# Substitutions in an antibody Fv against a Treponema MazG protein

The target was the NTP pyrophosphohydrolase MazG putative catalytic core domain-containing protein from Treponema.

Target sequence: MSETTDWETKKFNELFDDEIRVLTRRRENSKDCSIEDLQGTLDALYILEGNNIDGRSKVHEIALSASIAAYEKFIEDWKNEK

Starting Fv, numbered sequentially along each chain: VH: QVQLQESGPGLVKPSETLSLTCTVSGFSVSSRDSHWVRQAPGKGLEWLGVIYSDGGTLYNTPFTSRLTISVDTSKNQFSLKLSSVTAADTAVYYCARRFGFSLLHWGQGTLVTVSS VL: EIVLTQSPDFQSVTPKEKVTITCRASQSIYFKLHWYQQKPDQSPKLLIKHASIQQSGIPSRFSGSGSGTDFTLTINSLEAEDAATYYCQQTRSGRLTFGQGTKLEIK

Here is the predicted structure of the unmutated complex.
Amino acid sequence: MSETTDWETKKFNELFDDEIRVLTRRRENSKDCSIEDLQGTLDALYILEGNNIDGRSKVHEIALSASIAAYEKFIEDWKNEK
Amino acid sequence: QVQLQESGPGLVKPSETLSLTCTVSGFSVSSRDSHWVRQAPGKGLEWLGVIYSDGGTLYNTPFTSRLTISVDTSKNQFSLKLSSVTAADTAVYYCARRFGFSLLHWGQGTLVTVSS
Amino acid sequence: EIVLTQSPDFQSVTPKEKVTITCRASQSIYFKLHWYQQKPDQSPKLLIKHASIQQSGIPSRFSGSGSGTDFTLTINSLEAEDAATYYCQQTRSGRLTFGQGTKLEIK
């Protein structure tokens, strides 16, 4: 049975948390940061993910997955604020 | 609020074409990928295919010769046609809309029975 | 084709117990694994995306973990309303596939 390895999960979580921190700082410090701008970046990440499947290492695949998940979560949480 | 609603005949005769329409409200049908998924009674979910926002399609391999998915942006609808149906095509048919990589919005489903 | 195999197919459970459902992919799908709940006569509902990210509005007792080929959905304290069928689904391929489902019933 292949191990879903502890390192992959730790790496994903680390990169996810890092991205959330970066997005938080960007939102706090930039008047130009908007949900629309973040959605645009997320859409570009989807395209990047789909266009270069064969050229990425496992670490880069994990990083891209973590970034996409972080943008989705951050935008979702922002939209749900009152 | 995004809502999807399937519509079409509940009974289709063998060898005929099953035709369903999904009406989308709350967003433009062309803004995200639109999917069809079905579920035979007592069975699991089976993905049928997708129409992308640019009009391209991708079908599950067993259905490539029988399935057509199309969009009508003026009515904010997308549709499914499955030709040459048999009793094995009896199922609840769902339309679903992708958000990111997951199917977030689902219609309520419509049962189509294939029977003589 | 990426095949997803769930375990168990069926489980009868007692309220307040911890429930674990597994999903195994036939090849690595990294973190592109999502979990859905389907109650009788209802459409599927997204619970967990990207293996471990809880969808907005989902009770905190639902959690997901795993990567690569082995994934787990956990319900930490089962509620009676959690009786349903659970499906994993992958998006590594443009052709989506679902696991065969795991039915949970209340004892």

All structures and effects on binding described here were predicted by computation rather than measured.

1. The starting design served as the first template. Light-chain I53V shortened a CDR-L2 residue that rested against target F16. Predicted affinity fell, and the variant could not be placed reliably on the target. The loss of a methyl group may have loosened a hydrophobic contact.

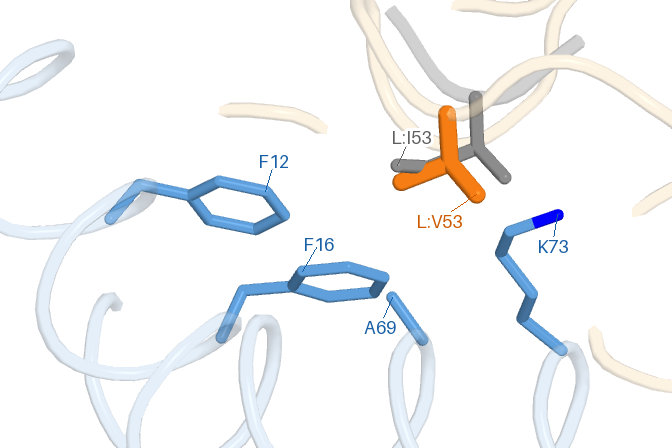
Light-chain I53V near target F12, F16 and A69, with the old side chain in gray, the new one in orange and target residues in blue. The close-ups each come from a single predicted structure, whose polar contacts are dashed; some don't hold up in repeat predictions, and the text doesn't count them.

2. Light-chain F31V replaced a CDR-L1 ring that lay against target E8, T9, F12 and I62. This lowered predicted affinity and left the binding geometry uncertain. Valine was probably too small to span the helical surface that phenylalanine had covered.

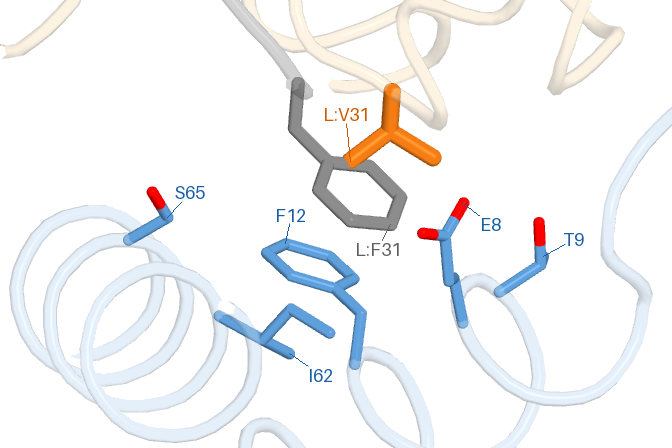
Light-chain F31V with target E8, T9, F12 and I62.

3. Light-chain F31I removed the same ring, while light-chain Q55Y replaced a residue that only grazed target E76. Predicted affinity fell with the pair. No dependable model of the complex emerged, and although the result fitted a preference for phenylalanine at light-chain position 31, either substitution could have been responsible.

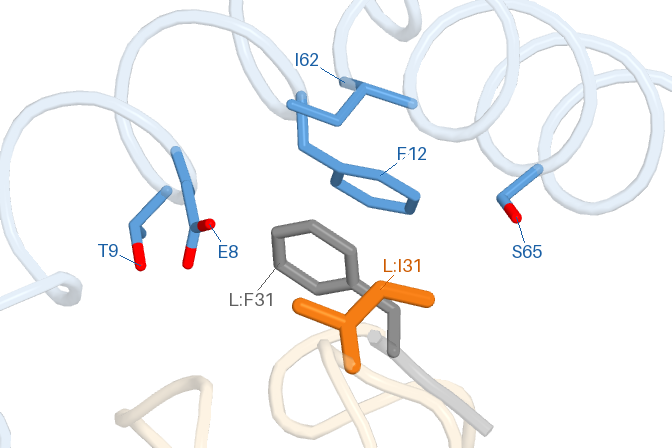
Light-chain F31I beside target E8, T9, F12 and I62.

4. Heavy-chain F101S put a small polar residue in place of a CDR-H3 ring that contacted target Y46, E49 and I68. Predicted affinity rose, and the variant became the template. The serine formed hydrogen bonds to target E72 through both its side chain and its backbone. These apparently outweighed the lost packing and a new approach between two positive charges, light-chain K32 and target R56.

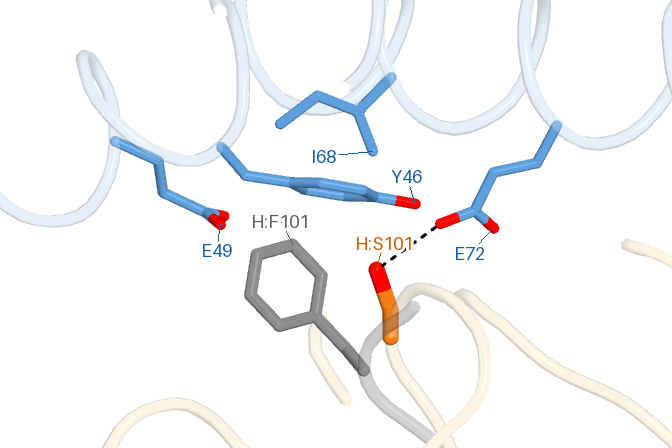
Heavy-chain F101S among target Y46, E49, I68 and E72.

5. Light-chain S52L enlarged a CDR-L2 residue that scarcely reached target F12. A rise in predicted affinity followed, and the substitution was carried forward. Leucine settled against the target F12 ring, probably burying more nonpolar surface. Heavy-chain S101 lost its backbone hydrogen bond to target E72 but kept the one from its side chain.

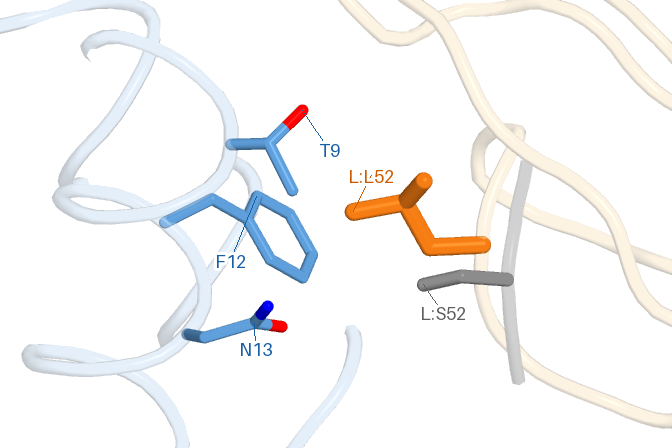
Light-chain S52L near target T9, F12 and N13.

6. This round combined light-chain Y30N and I53Y. In the template, the tyrosine lay along target K58 and E61, and the isoleucine touched target F12 and F16. Predicted affinity fell sharply, with no trustworthy bound arrangement. Lost packing at the first position or crowding at the second could have caused this, but the effects could not be separated.

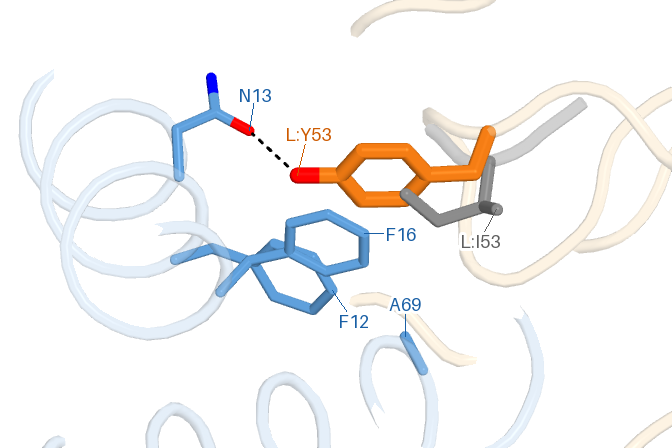
Light-chain I53Y with target F12, N13, F16 and A69.

7. Light-chain H50I replaced a CDR-L2 histidine that touched target A69 and hydrogen-bonded to target E72. The fall in predicted affinity was large. Isoleucine contacted target F12 and A69 but could not keep the hydrogen bond, and light-chain S56 also lost its bond to target N80. A branched aliphatic side chain seemed to supply too little packing to repay those losses.

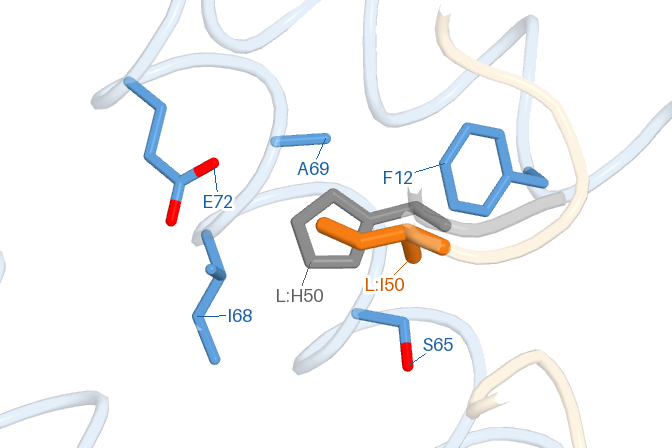
Light-chain H50I among target F12, S65, I68, A69 and E72.

8. Light-chain I53L changed only the branching of the side chain lying against target F12 and F16. Predicted affinity fell steeply. Leucine kept target F16 and reached A69 but left F12. Elsewhere, light-chain Y30 lost contact with target K58, although light-chain L52 and Q55 gained contacts. Together with the valine result, this suggested that the site depended on the particular shape of isoleucine as well as its hydrophobicity.

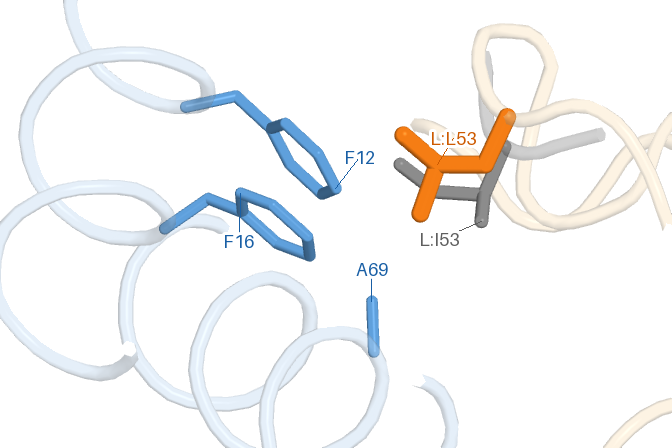
Light-chain I53L beside target F12, F16 and A69.

9. Heavy-chain R32L and light-chain R92W removed two arginines. The first formed a salt bridge with target D43. The second, in CDR-L3, paired with target D54 and E61, hydrogen-bonded to the backbone of target I53 and lay near target R56. Predicted affinity fell far below that of the template, and the complex could not be modelled with confidence. Losing positive charge opposite acidic residues was a plausible cause, though the share of each substitution was unknown.

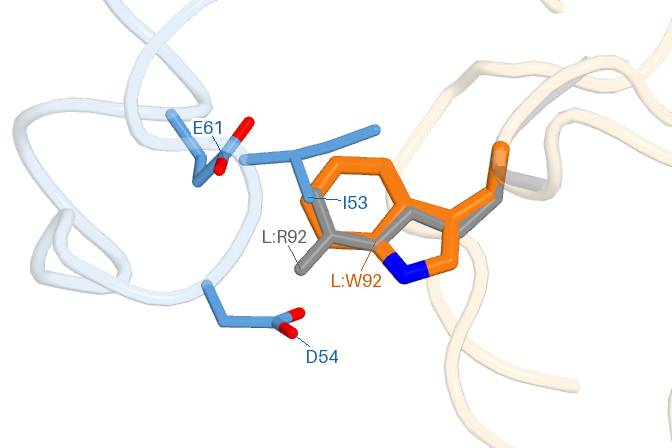
Light-chain R92W near target I53, D54 and E61, with the variant superimposed on the template's pose.

10. Light-chain H50Y and R92L replaced the histidine contacting target A69 and E72 and the arginine paired with target D54 and E61. Predicted affinity was essentially unchanged, and the template was retained. Tyrosine lay against target F12, S65, I68 and A69 and hydrogen-bonded to target E49, whereas leucine made no lasting contact. Broader packing by the ring may have offset the missing salt bridges.

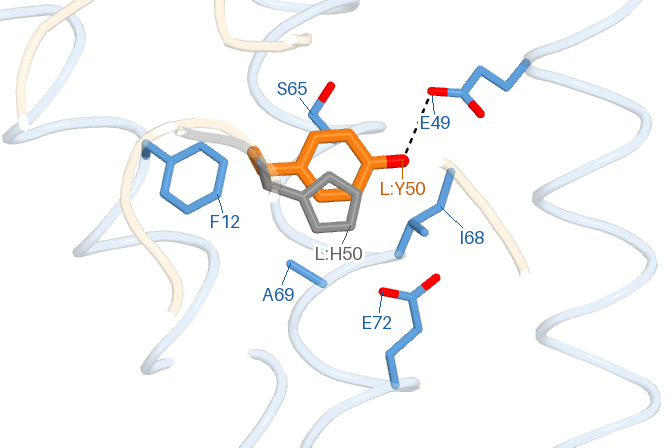
Light-chain H50Y with target F12, E49, S65, I68, A69 and E72.

11. Light-chain K32F replaced a CDR-L1 lysine that formed salt bridges with target E49 and E61, close to target R56. Predicted affinity fell markedly. The ring touched target E49 and S65, and heavy-chain G100 and S101 gained backbone hydrogen bonds to the target. These gains apparently could not compensate for removing a positive charge from between two carboxylates.

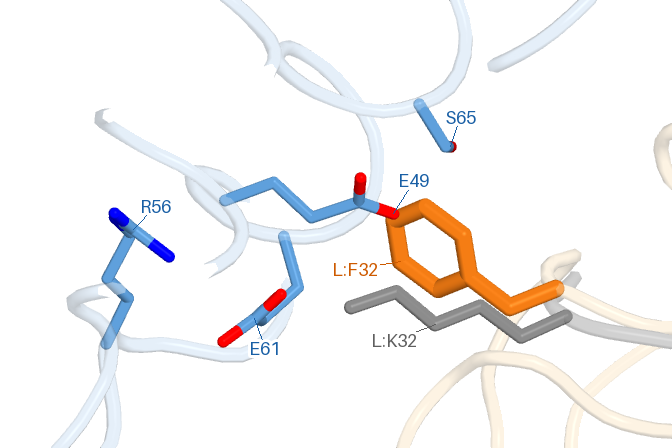
Light-chain K32F among target E49, R56, E61 and S65.

12. Light-chain R92G, made alone, removed the side chain that engaged target D54, E61 and the backbone of target I53. Predicted affinity fell. Glycine had no stable contact with the target, which suggested that the arginine's salt bridges and hydrogen bond were worth more than any repulsion from target R56.

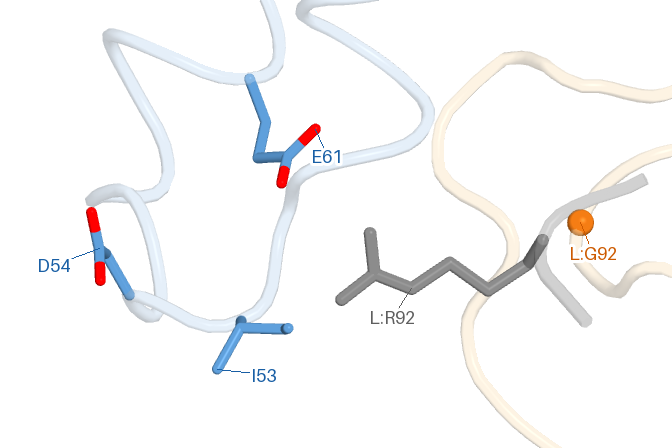
Light-chain R92G beside target I53, D54 and E61.

13. Heavy-chain G100L added a side chain where glycine had just brushed target Y46 and E72, and light-chain R92V removed the arginine bridging target D54 and E61. Together they brought a large fall in predicted affinity. Leucine met target E72, while valine found no persistent partner. Light-chain Q55 gained a hydrogen bond to target E76, but light-chain K49 lost its salt bridge to target E72 and light-chain S56 its bond to target N80. Bulk beside target E72 may thus have compounded the loss of the arginine.

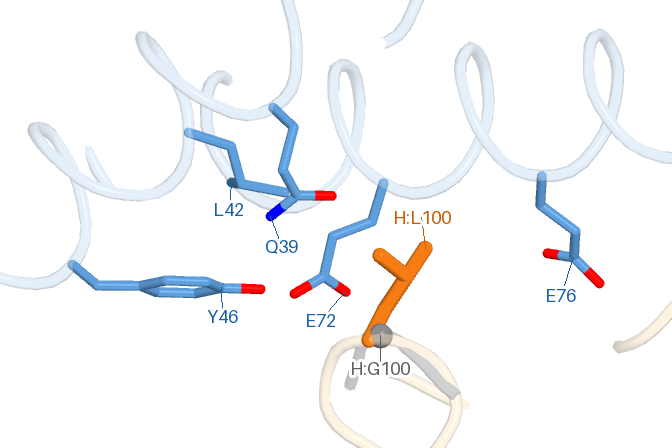
Heavy-chain G100L near target Y46, E72 and E76, with the template superimposed on the variant's pose.

14. Heavy-chain F99D replaced a residue with no consistent target contact, and light-chain H50F replaced the histidine at target A69 and E72. Predicted affinity rose, and both substitutions entered the template. The new phenylalanine covered target F12, S65, I68 and A69, much as tyrosine had. The aspartate made a backbone hydrogen bond to target Y46, although its charge lay near that of target E72. Wider aromatic packing was a likely contributor, but neither substitution was tested alone.

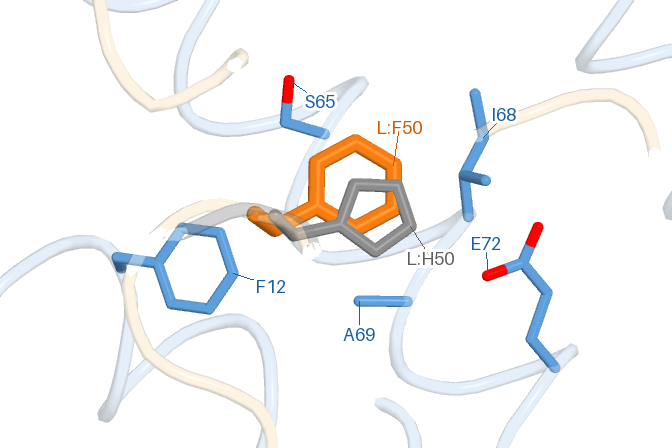
Light-chain H50F with target F12, S65, I68, A69 and E72.

15. Light-chain F31H introduced a smaller, more polar ring where phenylalanine contacted target E8, T9, F12 and I62. The result was a fall in predicted affinity. Histidine still touched target E8 and F12 and hydrogen-bonded to T9, but it no longer packed against target I62. As the valine variant had also suggested, this site seemed to favor broad nonpolar coverage.

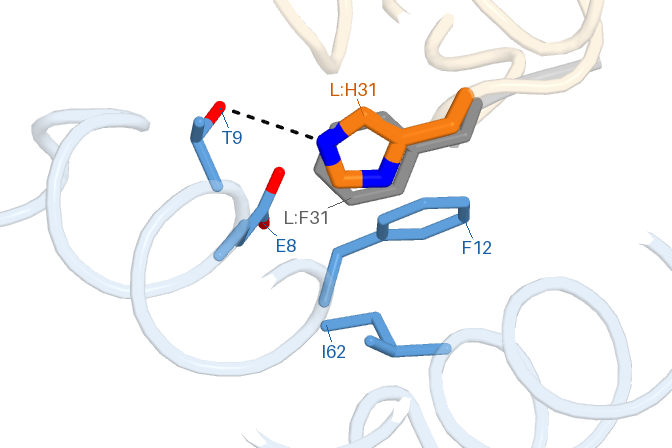
Light-chain F31H among target E8, T9, F12 and I62.

16. Light-chain K32Y exchanged the lysine paired with target E49 and E61 for a ring bearing a hydroxyl group. Predicted affinity fell sharply. Tyrosine lay against target E49 and S65 and hydrogen-bonded to E49, but both salt bridges were gone. As with phenylalanine, the missing charge was the likely reason, though ring bulk may also have mattered.

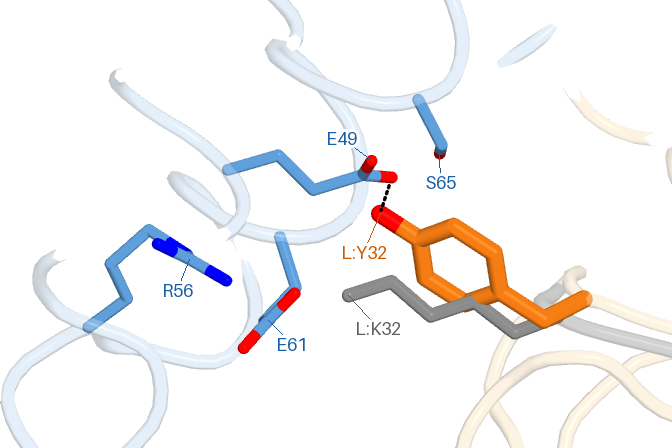
Light-chain K32Y near target E49, R56, E61 and S65.

17. Light-chain F50K put a flexible, charged side chain in place of the ring covering target F12, S65, I68 and A69. Predicted affinity fell by a wide margin, and the position of the Fv became uncertain. Despite the glutamates nearby, this largely nonpolar patch was probably a costly place to bury a charge.

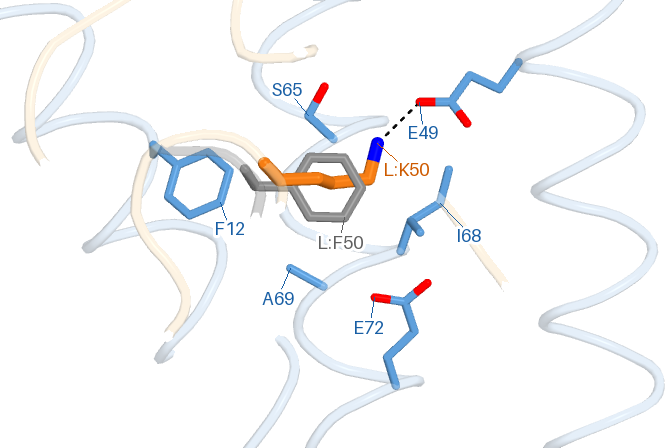
Light-chain F50K with target F12, E49, S65, I68, A69 and E72.

The best design overall came from round 14 and carried heavy-chain F99D and F101S with light-chain H50F and S52L. Its predicted affinity was far above that of the starting design, and its interface was modelled with confidence.

Final Fv: VH: QVQLQESGPGLVKPSETLSLTCTVSGFSVSSRDSHWVRQAPGKGLEWLGVIYSDGGTLYNTPFTSRLTISVDTSKNQFSLKLSSVTAADTAVYYCARRDGSSLLHWGQGTLVTVSS VL: EIVLTQSPDFQSVTPKEKVTITCRASQSIYFKLHWYQQKPDQSPKLLIKFALIQQSGIPSRFSGSGSGTDFTLTINSLEAEDAATYYCQQTRSGRLTFGQGTKLEIK

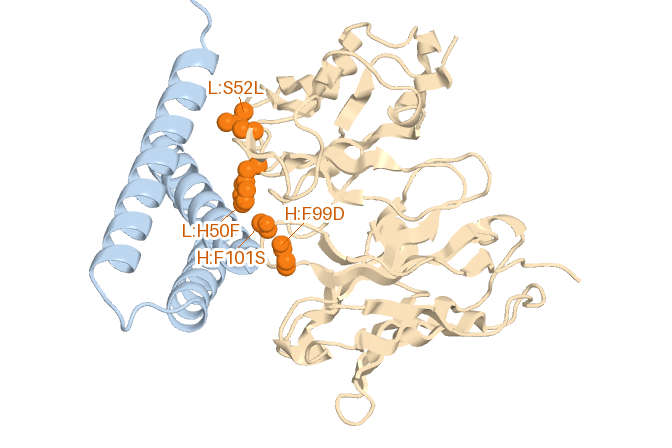
The final complex, with the target in pale blue, the Fv in pale orange and the side chains that differ from the start as orange spheres.

The predictions favored a nonpolar core around target F12, supplied by the light chain. This comprised light-chain F31 reaching target I62, light-chain L52 against target F12, and light-chain I53 spanning target F12 and F16. A large aromatic ring at light-chain position 50 appeared to suit the surface at target S65, I68 and A69, although it was only introduced alongside other substitutions.

Around that core, the predictions favored positive side chains facing the target's acids, above all light-chain K32 at target E49 and E61, and light-chain R92 at target D54 and E61. The best design also kept salt bridges from heavy-chain R32 to target D43 and from light-chain K49 to target E72, neither tested in isolation. At heavy-chain position 101, a small hydrogen-bond donor to target E72 was preferred over a ring.

The changes to avoid, on these predictions, were trading light-chain K32 for a neutral ring, removing light-chain R92 without a gain elsewhere, making light-chain F31 smaller or more polar, and placing isoleucine or lysine at light-chain position 50. Bulk at heavy-chain position 100 was also suspect. At light-chain I53, even the conservative substitutions to valine and leucine lowered predicted affinity.